The target is the secondary thiamine-phosphate synthase enzyme from Halobacteria, and the binder is an antibody Fv made of a VH and a VL domain.

Target sequence: MSGSFTVETDHGVSVTDVTDLVTERVPDNVEDGICTVHVPHTTAGVTINEAESGLLADVETILSTLVSDDQAYRHDEIDDNATAHLRSMLLGSSVSVPITDGHLDLGTWQSILFFDGDGPRRRTVTVAIVGDS

Starting binder: VH: QVQLVESGGGLIQPGGSLRLSCAVSGFKVYKRSMTWVRQAPGKGLEWVSVIRTTGQTLYADSVVGRFTISRDNSKNTLYLQMNSLRAEDTAVYYCASVDVSLDTLFAFGYWGQGTLVTVSS VL: DIQMTQSPSTLSASVGDRVTITCRASQSISSYLAWYQQKPGKAPKLLIYDASKLASGVPSRFSGSGSGTEFTLTISSLQPDDFATYYCQQYYSSEALTFGQGTKVDIK

Structure prediction before any mutation:
């Protein structure tokens, strides 16, 4: 089973808590299984951590430190977004979460975080469900 | 058809306790973040609390330590336990949720009718 | 907490007027802003979400714009039904949602 949703991002880099959007895509009749969240974009990514506003700002800061805007990148010879690709690679494009008793098996402080490295964009996020009741 | 119906409001003395309920129809209460918002008479809207789908609870500074948000999934009901009530807590209390057809996070498309809590000596 | 400041606090306008209400955030909230209409004795009604998207069933004379720290709600041609109080709300921080203080629109 699969569904999708769209995140429309503002200019630049952003991190969005998409946990509720993913949870809505878990069908009501699935009791146990696996939920895979996949970002089919090379300049966006997904991870699981706490959706605390200071931490989300720190993610943007550390990605900018690790992948500096002030460096020359070979990919920029053909596009103007090498940093977005590289930052997205550091986070990854998919996460998987168990479904137990009809709930995503996330810890109380875990959120599914969507990263966009090259906004503004209209980004599709895929939610694939494997399981049965 | 989504419906949110609050109940449990009334007149209470300062220092008292009251539990509000929000009966949820049209979706499972645990499938969305559920929120309480209040409005003092003649004043604006103030966020009070949220319970996230993960069970995480968050509170406004004005109520933290005194109010407890919870849900009962078997009754499909959201609760707000209010302790150590103060005159400043006098308000209409609303429960609210996101309209999932809009693919948005915490823009509230569904609201209950509200229940009035009056804290007066 | 992210503070939301609306202006003006009240306004009077005639039917047919273009009305603009502004909302300023104390820090960038991207486009995570909603606008609500509230009539006396009623629950708020969502008008605009994600700064500029029109909620279902809302008349097209309502529009929203802005991103970052400055946002506008515009009523292109004020109607008698638009006499209400309007609130902005940020949801950039899931930890502490905040509303503007409200703008009351009185029809002359």
């Amino acid at each position: 089973m699969s569904g999708s949703f769209t995140v429309e991002t503002d200019h630049g880099v952003s991190v969005t808590d998409v946990t509720d959007l993913v949870t809505e895509r878990v069908p009501d009749n699935v009791e146990d299984g696996i939920c895979t969240v996949h970002v089919p974009h090379t300049t966006a990514g997904v991870t699981i951590n706490e959706a605390e506003s200071g931490l989300l700002a720190d993610v943007e800061t550390i990605l900018s430190t690790l992948v500096s805007d002030d460096q020359a990148y070979r990919h920029d010879e053909i596009d103007d977004n090498a940093t977005a690709h590289l930052r997205s690679m550091l986070l990854g494009s998919s996460v998987s979460v168990p479904i137990t008793d009809g709930h995503l098996d996330l810890g109380t402080w875990q959120s599914i975080l969507f990263f966009d490295g090259d906004g503004p964009r209209r980004r599709t996020v895929t939610v694939a469900i494997v399981g049965d009741s | 058809q989504v419906q949110l119906v609050e109940s449990g409001g009334g007149l209470i003395q300062p220092g008292g306790s009251l539990r509000l309920s929000c009966a949820v129809s049209g979706f499972k209460v645990y499938k969305r973040s559920m929120t309480w918002v209040r409005q003092a008479p003649g004043k604006g809207l103030e966020w009070v609390s949220v319970i996230r789908t993960t069970g995480q609870t968050l509170y406004a500074d004005s109520v933290v330590g005194r109010f407890t948000i919870s849900r009962d999934n078997s009754k499909n009901t959201l609760y707000l336990q209010m302790n150590s009530l103060r005159a400043e807590d006098t308000a209409v209390y609303y429960c609210a949720s996101v309209d999932v057809s809009l693919d948005t996070l915490f823009a509230f498309g569904y609201w209950g009718q509200g229940t009035l809590v009056t804290v007066s000596s | 907490d992210i503070q939301m400041t609306q202006s003006p606090s009240t306004l009077s306008a005639s039917v047919g007027d273009r009305v603009t209400i502004t909302c300023r955030a104390s820090q960038s909230i991207s486009s995570y802003l909603a606008w609500y209409q509230q009539k006396p004795g009623k629950a708020p009604k969502l008008l605009i979400y994600d700064a500029s998207k029109l909620a279902s069933g809302v008349p097209s004379r309502f529009s929203g714009s802005g991103s970052g720290t400055e946002f506008t709600l515009t009523i292109s041609s004020l109607q008698p039904d638009d006499f209400a109080t309007y609130y902005c709300q940020q949801y950039y921080s899931s930890e502490a949602l905040t509303f503007g203080q409200g703008t009351k629109v009185d029809i002359k």

Every statement about binding or contacts here comes from computed structure predictions, not from laboratory measurement. Residues are numbered sequentially along each chain.

The first variant joins two VH swaps, Ser33Asp in CDR-H1 and Thr104Lys in CDR-H3. Ser33 hydrogen-bonds to the target's Asp20 through both its backbone and its side chain, while Thr104 only brushes the target's Leu21. The pair is predicted to bind much worse than the starting design, which remains the incumbent. The model settles on no reliable pose, so the new contacts are unknown. One likely factor is charge: Asp33 would place a second acid beside the target's Asp20.

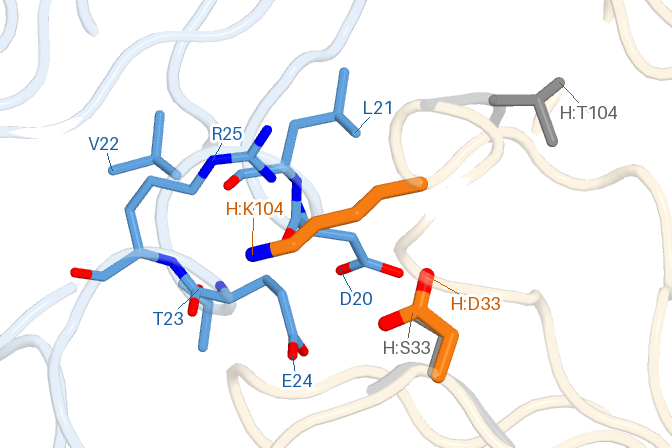
VH Ser33Asp and Thr104Lys laid onto the earlier design's pose, with the old side chains gray, the new ones orange and target residues, including Asp20 and Leu21, blue. Only one of the repeated predictions is pictured each time, with dashes for its possible hydrogen bonds; the description keeps to bonds found in a majority of the models.

Next come two CDR-L3 swaps in VL, Ser93Ala and Ala96Ser. Ser93 lightly touches the target's Ser53, and Ala96 has no lasting contact with the target. The predicted effect is positive, and both swaps are carried forward. Ala93 keeps the same light touch and Ser96 still reaches nothing. Elsewhere, VL Tyr92 now lies against the target's Ser53 and VH Lys28 against its Asp28, while VH Arg52 loses a hydrogen bond to Ser111. These shifts may contribute, but the swapped residues' own contacts do not explain the gain.

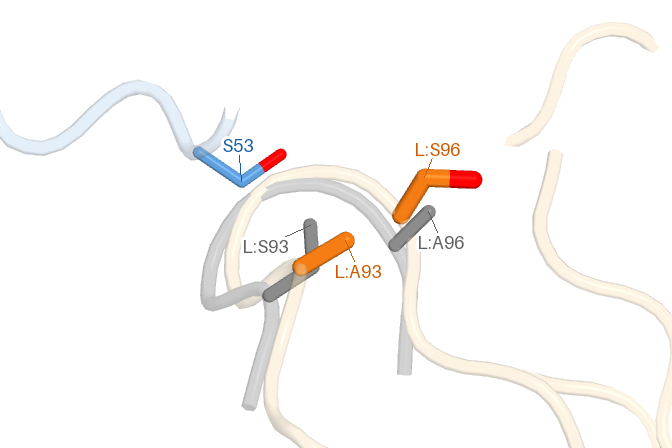
VL Ser93Ala and Ala96Ser near the target's Ser53.

The following variant combines VH Gly55Leu, in CDR-H2, with VL Ala93Asn. Gly55 just reaches the target's Thr108, and Ala93 grazes Ser53. Together the swaps are predicted to bind much worse, so the incumbent stands. No trustworthy pose emerges, and the two effects cannot be separated. Both replacements are bulkier than the residues they displace, which may be part of the problem.

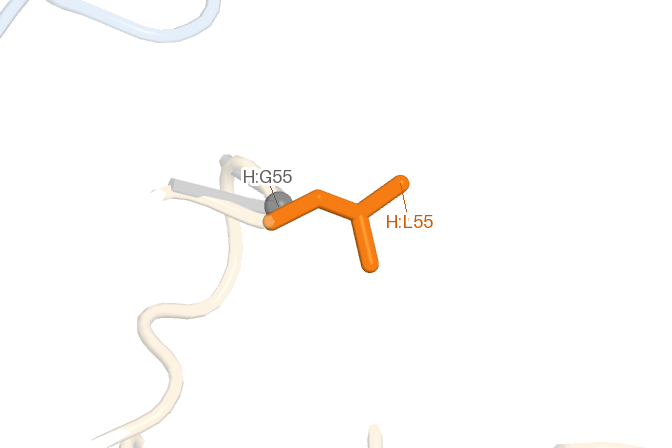
VH Gly55Leu, with no target residue close enough to be drawn.

At the same VH position, Gly55Lys is now paired with VL Tyr92Phe. Gly55 has its slight contact with the target's Thr108, and Tyr92 rests against Ser53. The variant is predicted to bind worse, and neither swap is kept. Lys55 makes no more of Thr108 than glycine did, and Phe92 has a weaker hold on Ser53. VH Arg52 regains its hydrogen bond to the target's Ser111, but VH Lys28 loses Asp28. Phenylalanine lacks tyrosine's hydroxyl, which may matter here, though Lys55 could equally be responsible.

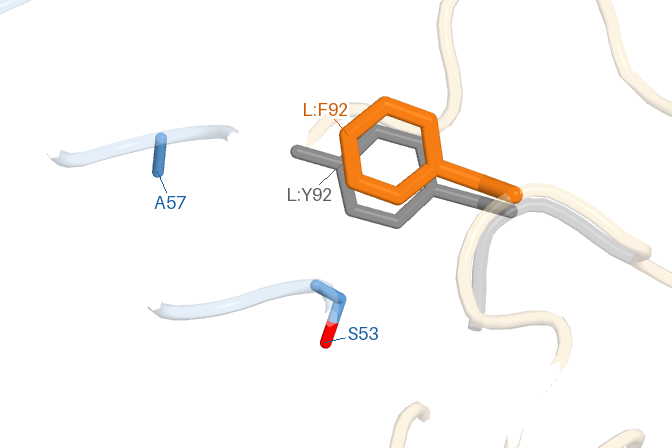
VL Tyr92Phe beside the target's Ser53 and Ala57.

Two CDR-H1 swaps in VH come next: Tyr30Asn and Ser33Tyr. Tyr30 sits against the target's His103, and Ser33 holds Asp20 with its two hydrogen bonds. The predicted effect is strongly negative, and the incumbent is unchanged. The prediction offers no dependable pose to read. A plausible reason is size, since a large aromatic ring replaces a small serine at a position close to the target, but the loss of Tyr30's aromatic contact may also count.

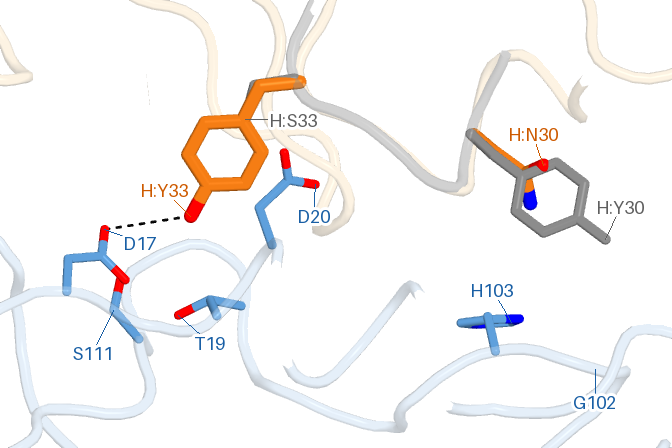
VH Tyr30Asn and Ser33Tyr, with target residues including Asp20 and His103.

The next variant carries VH Gly55Asp and VL Tyr32Lys, the latter in CDR-L1. Gly55 touches the target's Thr108 only lightly, while Tyr32 hydrogen-bonds to Thr16. This pair is predicted to bind better and becomes the incumbent. Asp55 has the same faint contact with Thr108, and Lys32 merely skims Thr16, without the hydrogen bond. On contacts alone the variant looks no stronger, so the source of the gain remains unexplained.

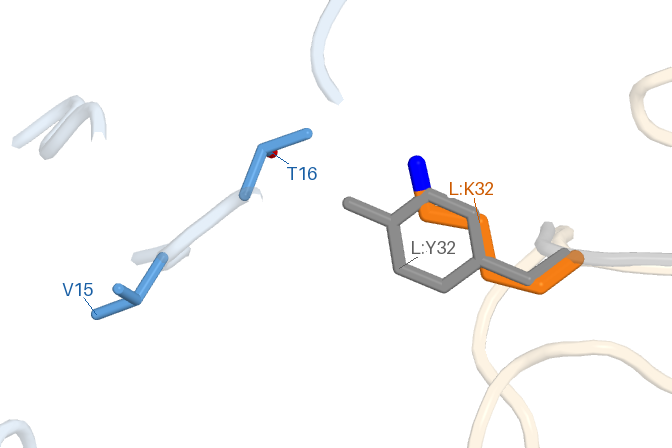
VL Tyr32Lys near the target's Val15 and Thr16.

VH Tyr30Asn now returns, this time alongside VH Asp55Glu. Tyr30 again lies against the target's His103, and Asp55 barely meets Thr108. The variant is predicted to bind worse, leaving Tyr30 and Asp55 in place. Asn30 finds no lasting contact, whereas Glu55 still grazes Thr108. Losing an aromatic side chain beside His103 is a likely cause, although the longer acid at position 55 may share the blame.

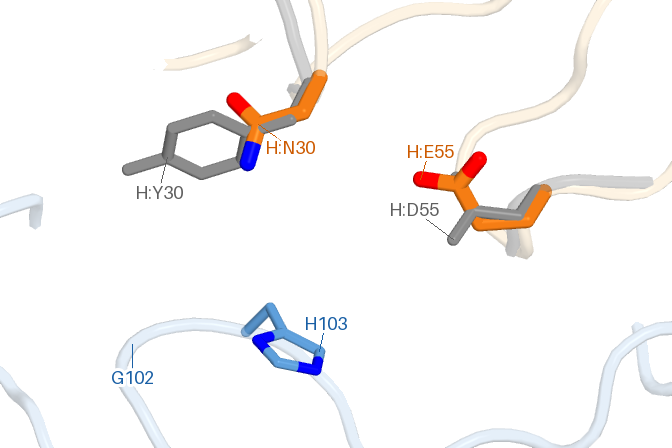
VH Tyr30Asn and Asp55Glu, with the target's Gly102 and His103.

Two more VH swaps follow, Thr53Ser in CDR-H2 and Phe106Gly in CDR-H3. Thr53 rests on the target's Thr23, while Phe106 has no steady contact with the target. The predicted effect is positive, and both changes enter the incumbent. Ser53 spreads light touches over Thr19, Asp20 and Thr23, and Gly106 contacts nothing. Nearby, VH Arg32 now also lies along the target's Asp20, and VH Leu105 settles against Val18. Smaller side chains may let the neighboring residues sit closer, but which swap matters is unclear.

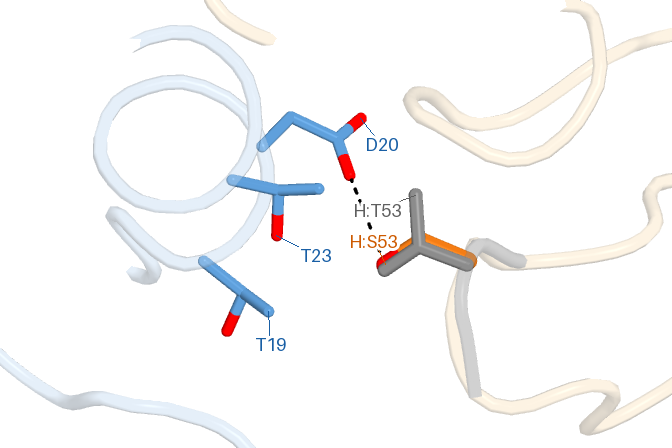
VH Thr53Ser beside the target's Thr19, Asp20 and Thr23.

Another VH pair replaces Asp55 with leucine and Leu105 with glycine: Asp55Leu and Leu105Gly. Asp55 has its usual slight contact with the target's Thr108; Leu105, in CDR-H3, lies against Val18 and Leu21. The variant is predicted to bind much worse, and the incumbent holds. Leu55 loses touch with the target, and Gly105 only skims Asp20 and Leu21. VH Arg52 gains a salt bridge with the target's Asp17 and a hydrogen bond to Ser111, but VH Thr54 gives up both its packing and its hydrogen bond at Thr108. Removing the whole side chain at 105 probably hurts, though Leu55 may also contribute.

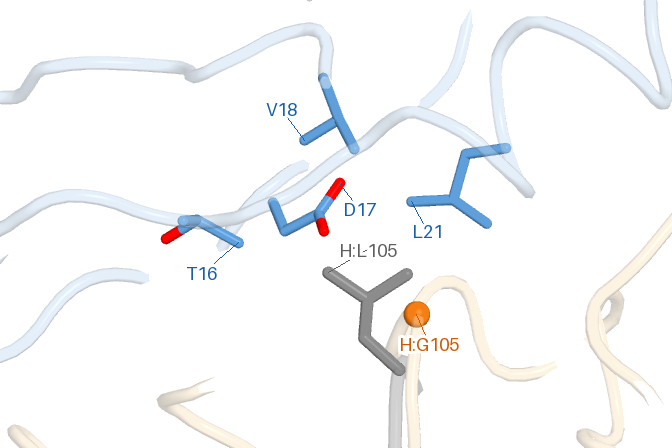
VH Leu105Gly near the target's Thr16, Asp17, Val18 and Leu21.

VH Arg32Tyr and Ser53Val are combined next. Arg32, in CDR-H1, forms a salt bridge with the target's Glu24 and lies along Asp20; Ser53 makes light contact with Thr19, Asp20 and Thr23. The pair is predicted to bind much worse and is set aside. Tyr32 still rests on Glu24, and Val53 sits more firmly against Thr23. The added contact at 53 does not rescue the variant. The missing positive charge opposite Glu24 is a reasonable explanation.

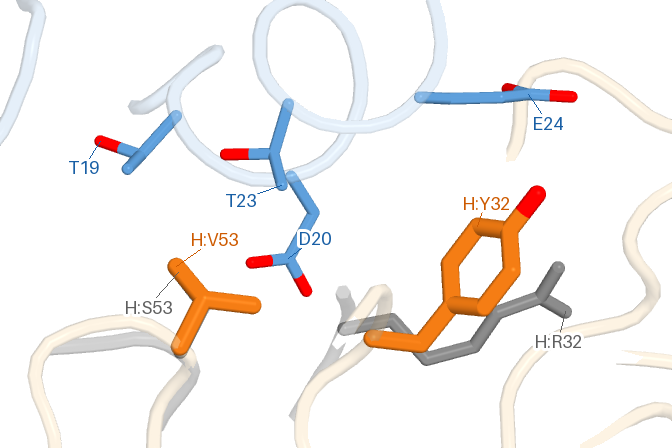
VH Arg32Tyr and Ser53Val, with the target's Thr19, Asp20, Thr23 and Glu24.

In CDR-H3, VH Leu105Gln is joined by VH Ala107Ser. Leu105 lies against the target's Val18 and Leu21, and Ala107 has no lasting contact. The variant is predicted to bind better, so both swaps join the incumbent. Gln105's side chain hydrogen-bonds to the target's backbone at Asp17, Thr19, Asp20 and Leu21, while also resting on Val18 and Asp20. Ser107 touches nothing. VH Asp103 gains contact with the target's Phe5 and a hydrogen bond to the backbone of Thr6. A polar side chain that can bond to exposed backbone is the likely advantage.

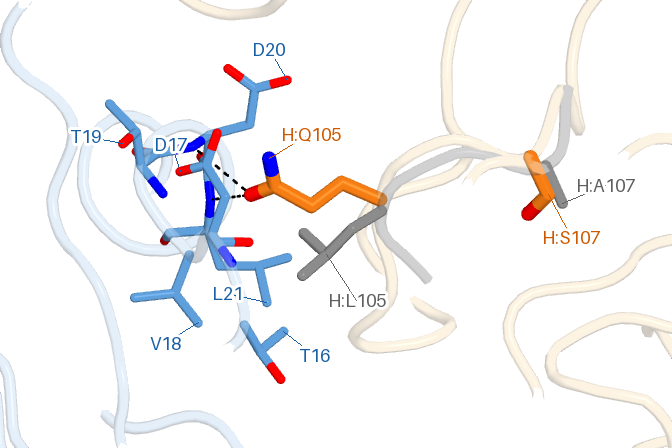
VH Leu105Gln and Ala107Ser, with target residues from Thr16 to Leu21.

The next variant takes VH Ser33Lys together with VH Thr54Asp. Ser33 keeps its paired hydrogen bonds to the target's Asp20, and Thr54 sits against Leu106 and Thr108 while hydrogen-bonding to the backbone of Thr108. The combination is predicted to bind much worse, and the incumbent does not change. No pose is predicted with confidence. Lysine's charge should suit Asp20, so its greater size may be the obstacle, unless the new acid at 54 is the main fault.

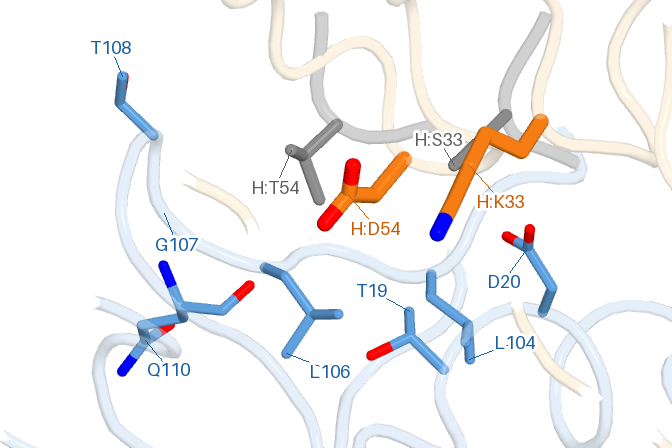
VH Ser33Lys and Thr54Asp, with target residues including Asp20, Leu106 and Thr108.

VH Val100Phe in CDR-H3 is paired with VL Lys53Val in CDR-L2. Val100 lies against the target's Leu21 and Glu24; Lys53 forms a salt bridge with Glu8. This variant is predicted to bind worse, and both original residues stay. Phe100 keeps Val100's contacts and adds Asp20, yet Val53 has no lasting hold on the target. VL Ser31 also loses its backbone hydrogen bond to the target's Asp10. The lost charge pairing with Glu8 is the more likely cause, but the larger ring at 100 is not cleared.

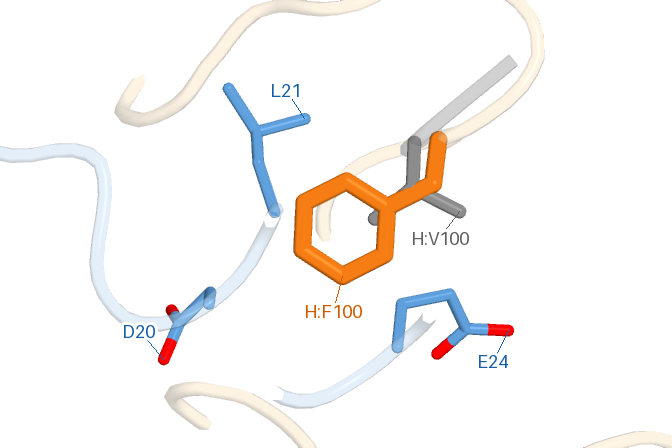
VH Val100Phe beside the target's Asp20, Leu21 and Glu24.

Two neighboring CDR-H1 residues change next, through VH Arg32Asn and Ser33Glu. Arg32 pairs with the target's Glu24 and rests on Asp20, to which Ser33 hydrogen-bonds. The predicted effect is strongly negative, and neither swap is adopted. The model cannot place this variant reliably. Electrostatics offer a sensible reason: one swap removes a positive charge and the other adds a negative one, both near target acids.

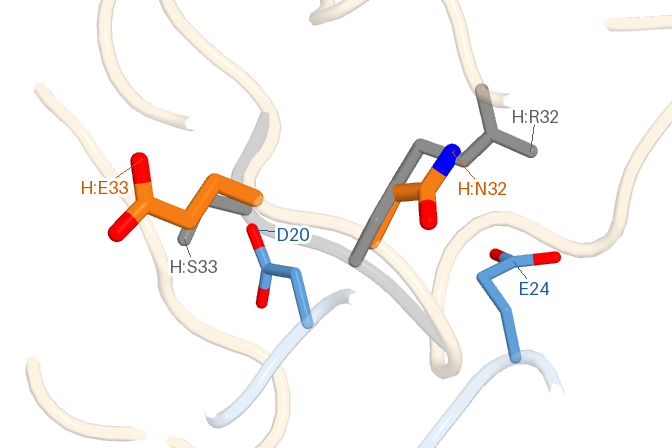
VH Arg32Asn and Ser33Glu laid onto the earlier design's pose, with the target's Asp20 and Glu24.

VH Ser33Ala is then combined with VL Ala93Phe. Ser33 makes its backbone and side-chain hydrogen bonds to the target's Asp20, and Ala93 lightly touches Ser53. The pair is predicted to bind much worse, and the incumbent remains. Again there is no pose worth interpreting. Alanine is small enough but cannot make serine's side-chain hydrogen bond, a probable loss; the bulky Phe93 may do harm as well.

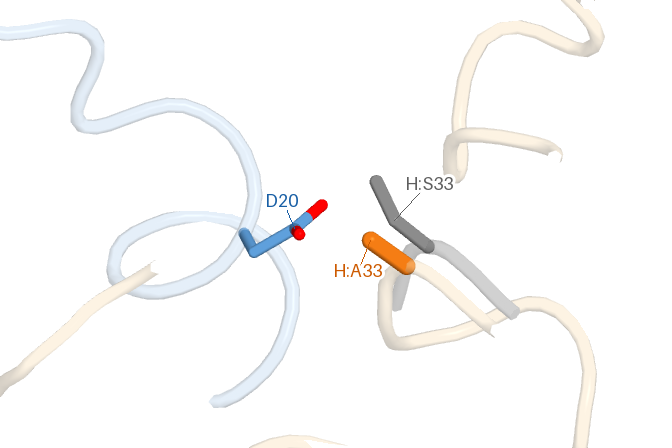
VH Ser33Ala beside the target's Asp20.

A further variant pairs VH Val100Glu with VL Glu95Asp, in CDR-L3. Val100 rests on the target's Leu21 and Glu24. Glu95 lies against Glu52 and Ser53 and hydrogen-bonds to both the side chain and backbone of Ser53, despite the like charge of Glu52. The variant is predicted to bind much worse and is not kept. Glu100 loses Leu21 and stays against Glu24, while Asp95 retains only one hydrogen bond to Ser53, with Glu52 still close. An acid facing Glu24 is probably unfavorable, though the shorter Asp95 also gives up contacts.

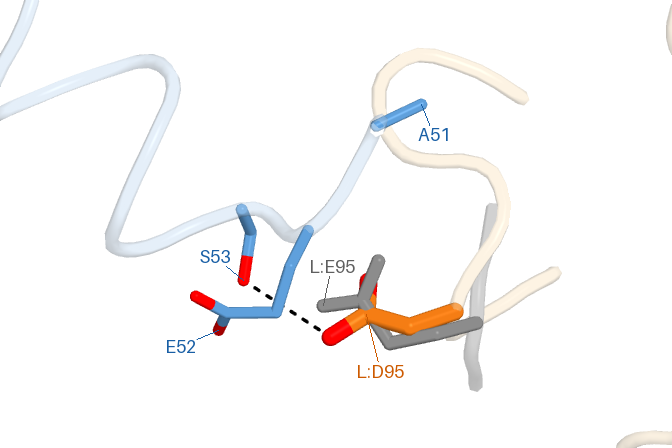
VL Glu95Asp beside the target's Ala51, Glu52 and Ser53.

VH Ser33Phe and VL Lys32Ile form the next pair. Ser33 has its two hydrogen bonds to the target's Asp20, and Lys32 skims Thr16. The variant is predicted to bind much worse, so the incumbent is retained. Phe33 lies against Asp20 without hydrogen bonds, and Ile32 touches Thr16 as lightly as lysine did. The whole pose shifts: VH Tyr30 leaves the target's His103 for Asp28, and VH Lys31 loses Thr23 and Val26. A large, nonpolar ring replacing serine beside an acid is a likely cause.

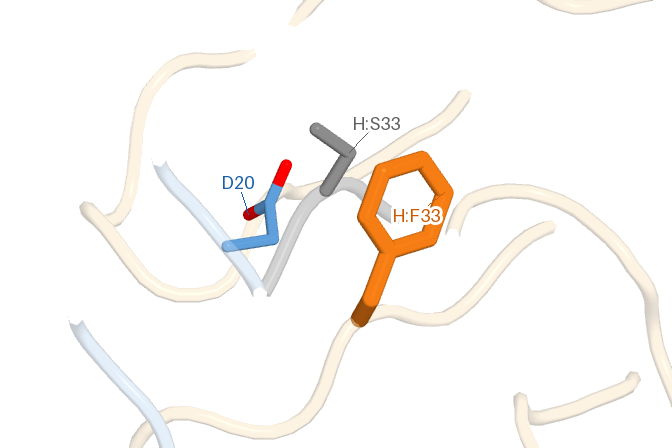
VH Ser33Phe beside the target's Asp20.

The best design overall is therefore the incumbent set by VH Leu105Gln and Ala107Ser. It also carries VH Thr53Ser, Gly55Asp and Phe106Gly, and VL Tyr32Lys, Ser93Ala and Ala96Ser. It is predicted to bind much better than the starting design.

Best design: VH: QVQLVESGGGLIQPGGSLRLSCAVSGFKVYKRSMTWVRQAPGKGLEWVSVIRSTDQTLYADSVVGRFTISRDNSKNTLYLQMNSLRAEDTAVYYCASVDVSLDTQGSFGYWGQGTLVTVSS VL: DIQMTQSPSTLSASVGDRVTITCRASQSISSKLAWYQQKPGKAPKLLIYDASKLASGVPSRFSGSGSGTEFTLTISSLQPDDFATYYCQQYYASESLTFGQGTKVDIK

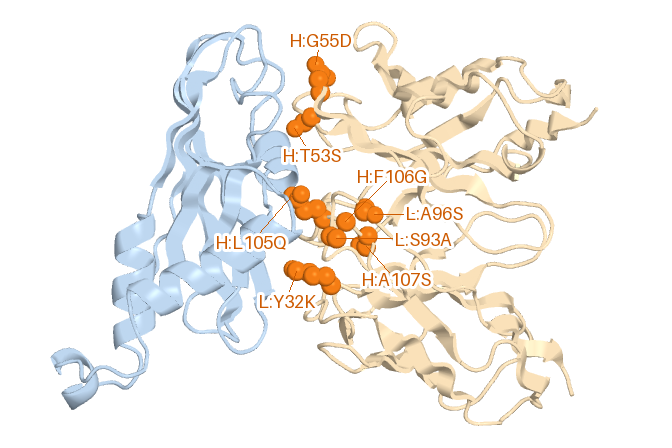
The whole final complex, with the target pale blue, the binder pale orange and the side chains that differ from the start shown as orange spheres.

For this target, the predictions favor a VH-centered interface that answers acids with positive charge or well-placed polar groups. VH position 33 most consistently favors serine: aspartate, tyrosine, lysine, glutamate, alanine and phenylalanine all fare much worse, though always alongside another swap. A small side chain able to hydrogen-bond to Asp20 fits that pattern. At VH 32, arginine suits Glu24 and Asp20, and both uncharged replacements appear in much worse pairs. VH 30 favors an aromatic residue beside His103.

In CDR-H3, VH 105 favors glutamine, which reaches the target's backbone, over leucine, and glycine looks poor. VH 100 favors a modest nonpolar residue; an acid near Glu24 is best avoided, while phenylalanine remains uncertain. In CDR-H2, serine at 53 and aspartate at 55 belong to improved designs, but the contacts do not show why 55 prefers aspartate. Threonine at 54 is worth keeping for its contacts with Thr108.

On VL, lysine at 53 suits Glu8, and glutamate at 95 is worth keeping for its bonds to Ser53. Tyrosine at 92 and a small residue at 93 are the safer choices, while lysine at 32 is favored without a clear reason. Above all, the predictions advise against bulk or added negative charge beside Asp20 and against giving up the positive charges that face Glu24 and Glu8. Because every variant joins two swaps, each of these preferences remains provisional.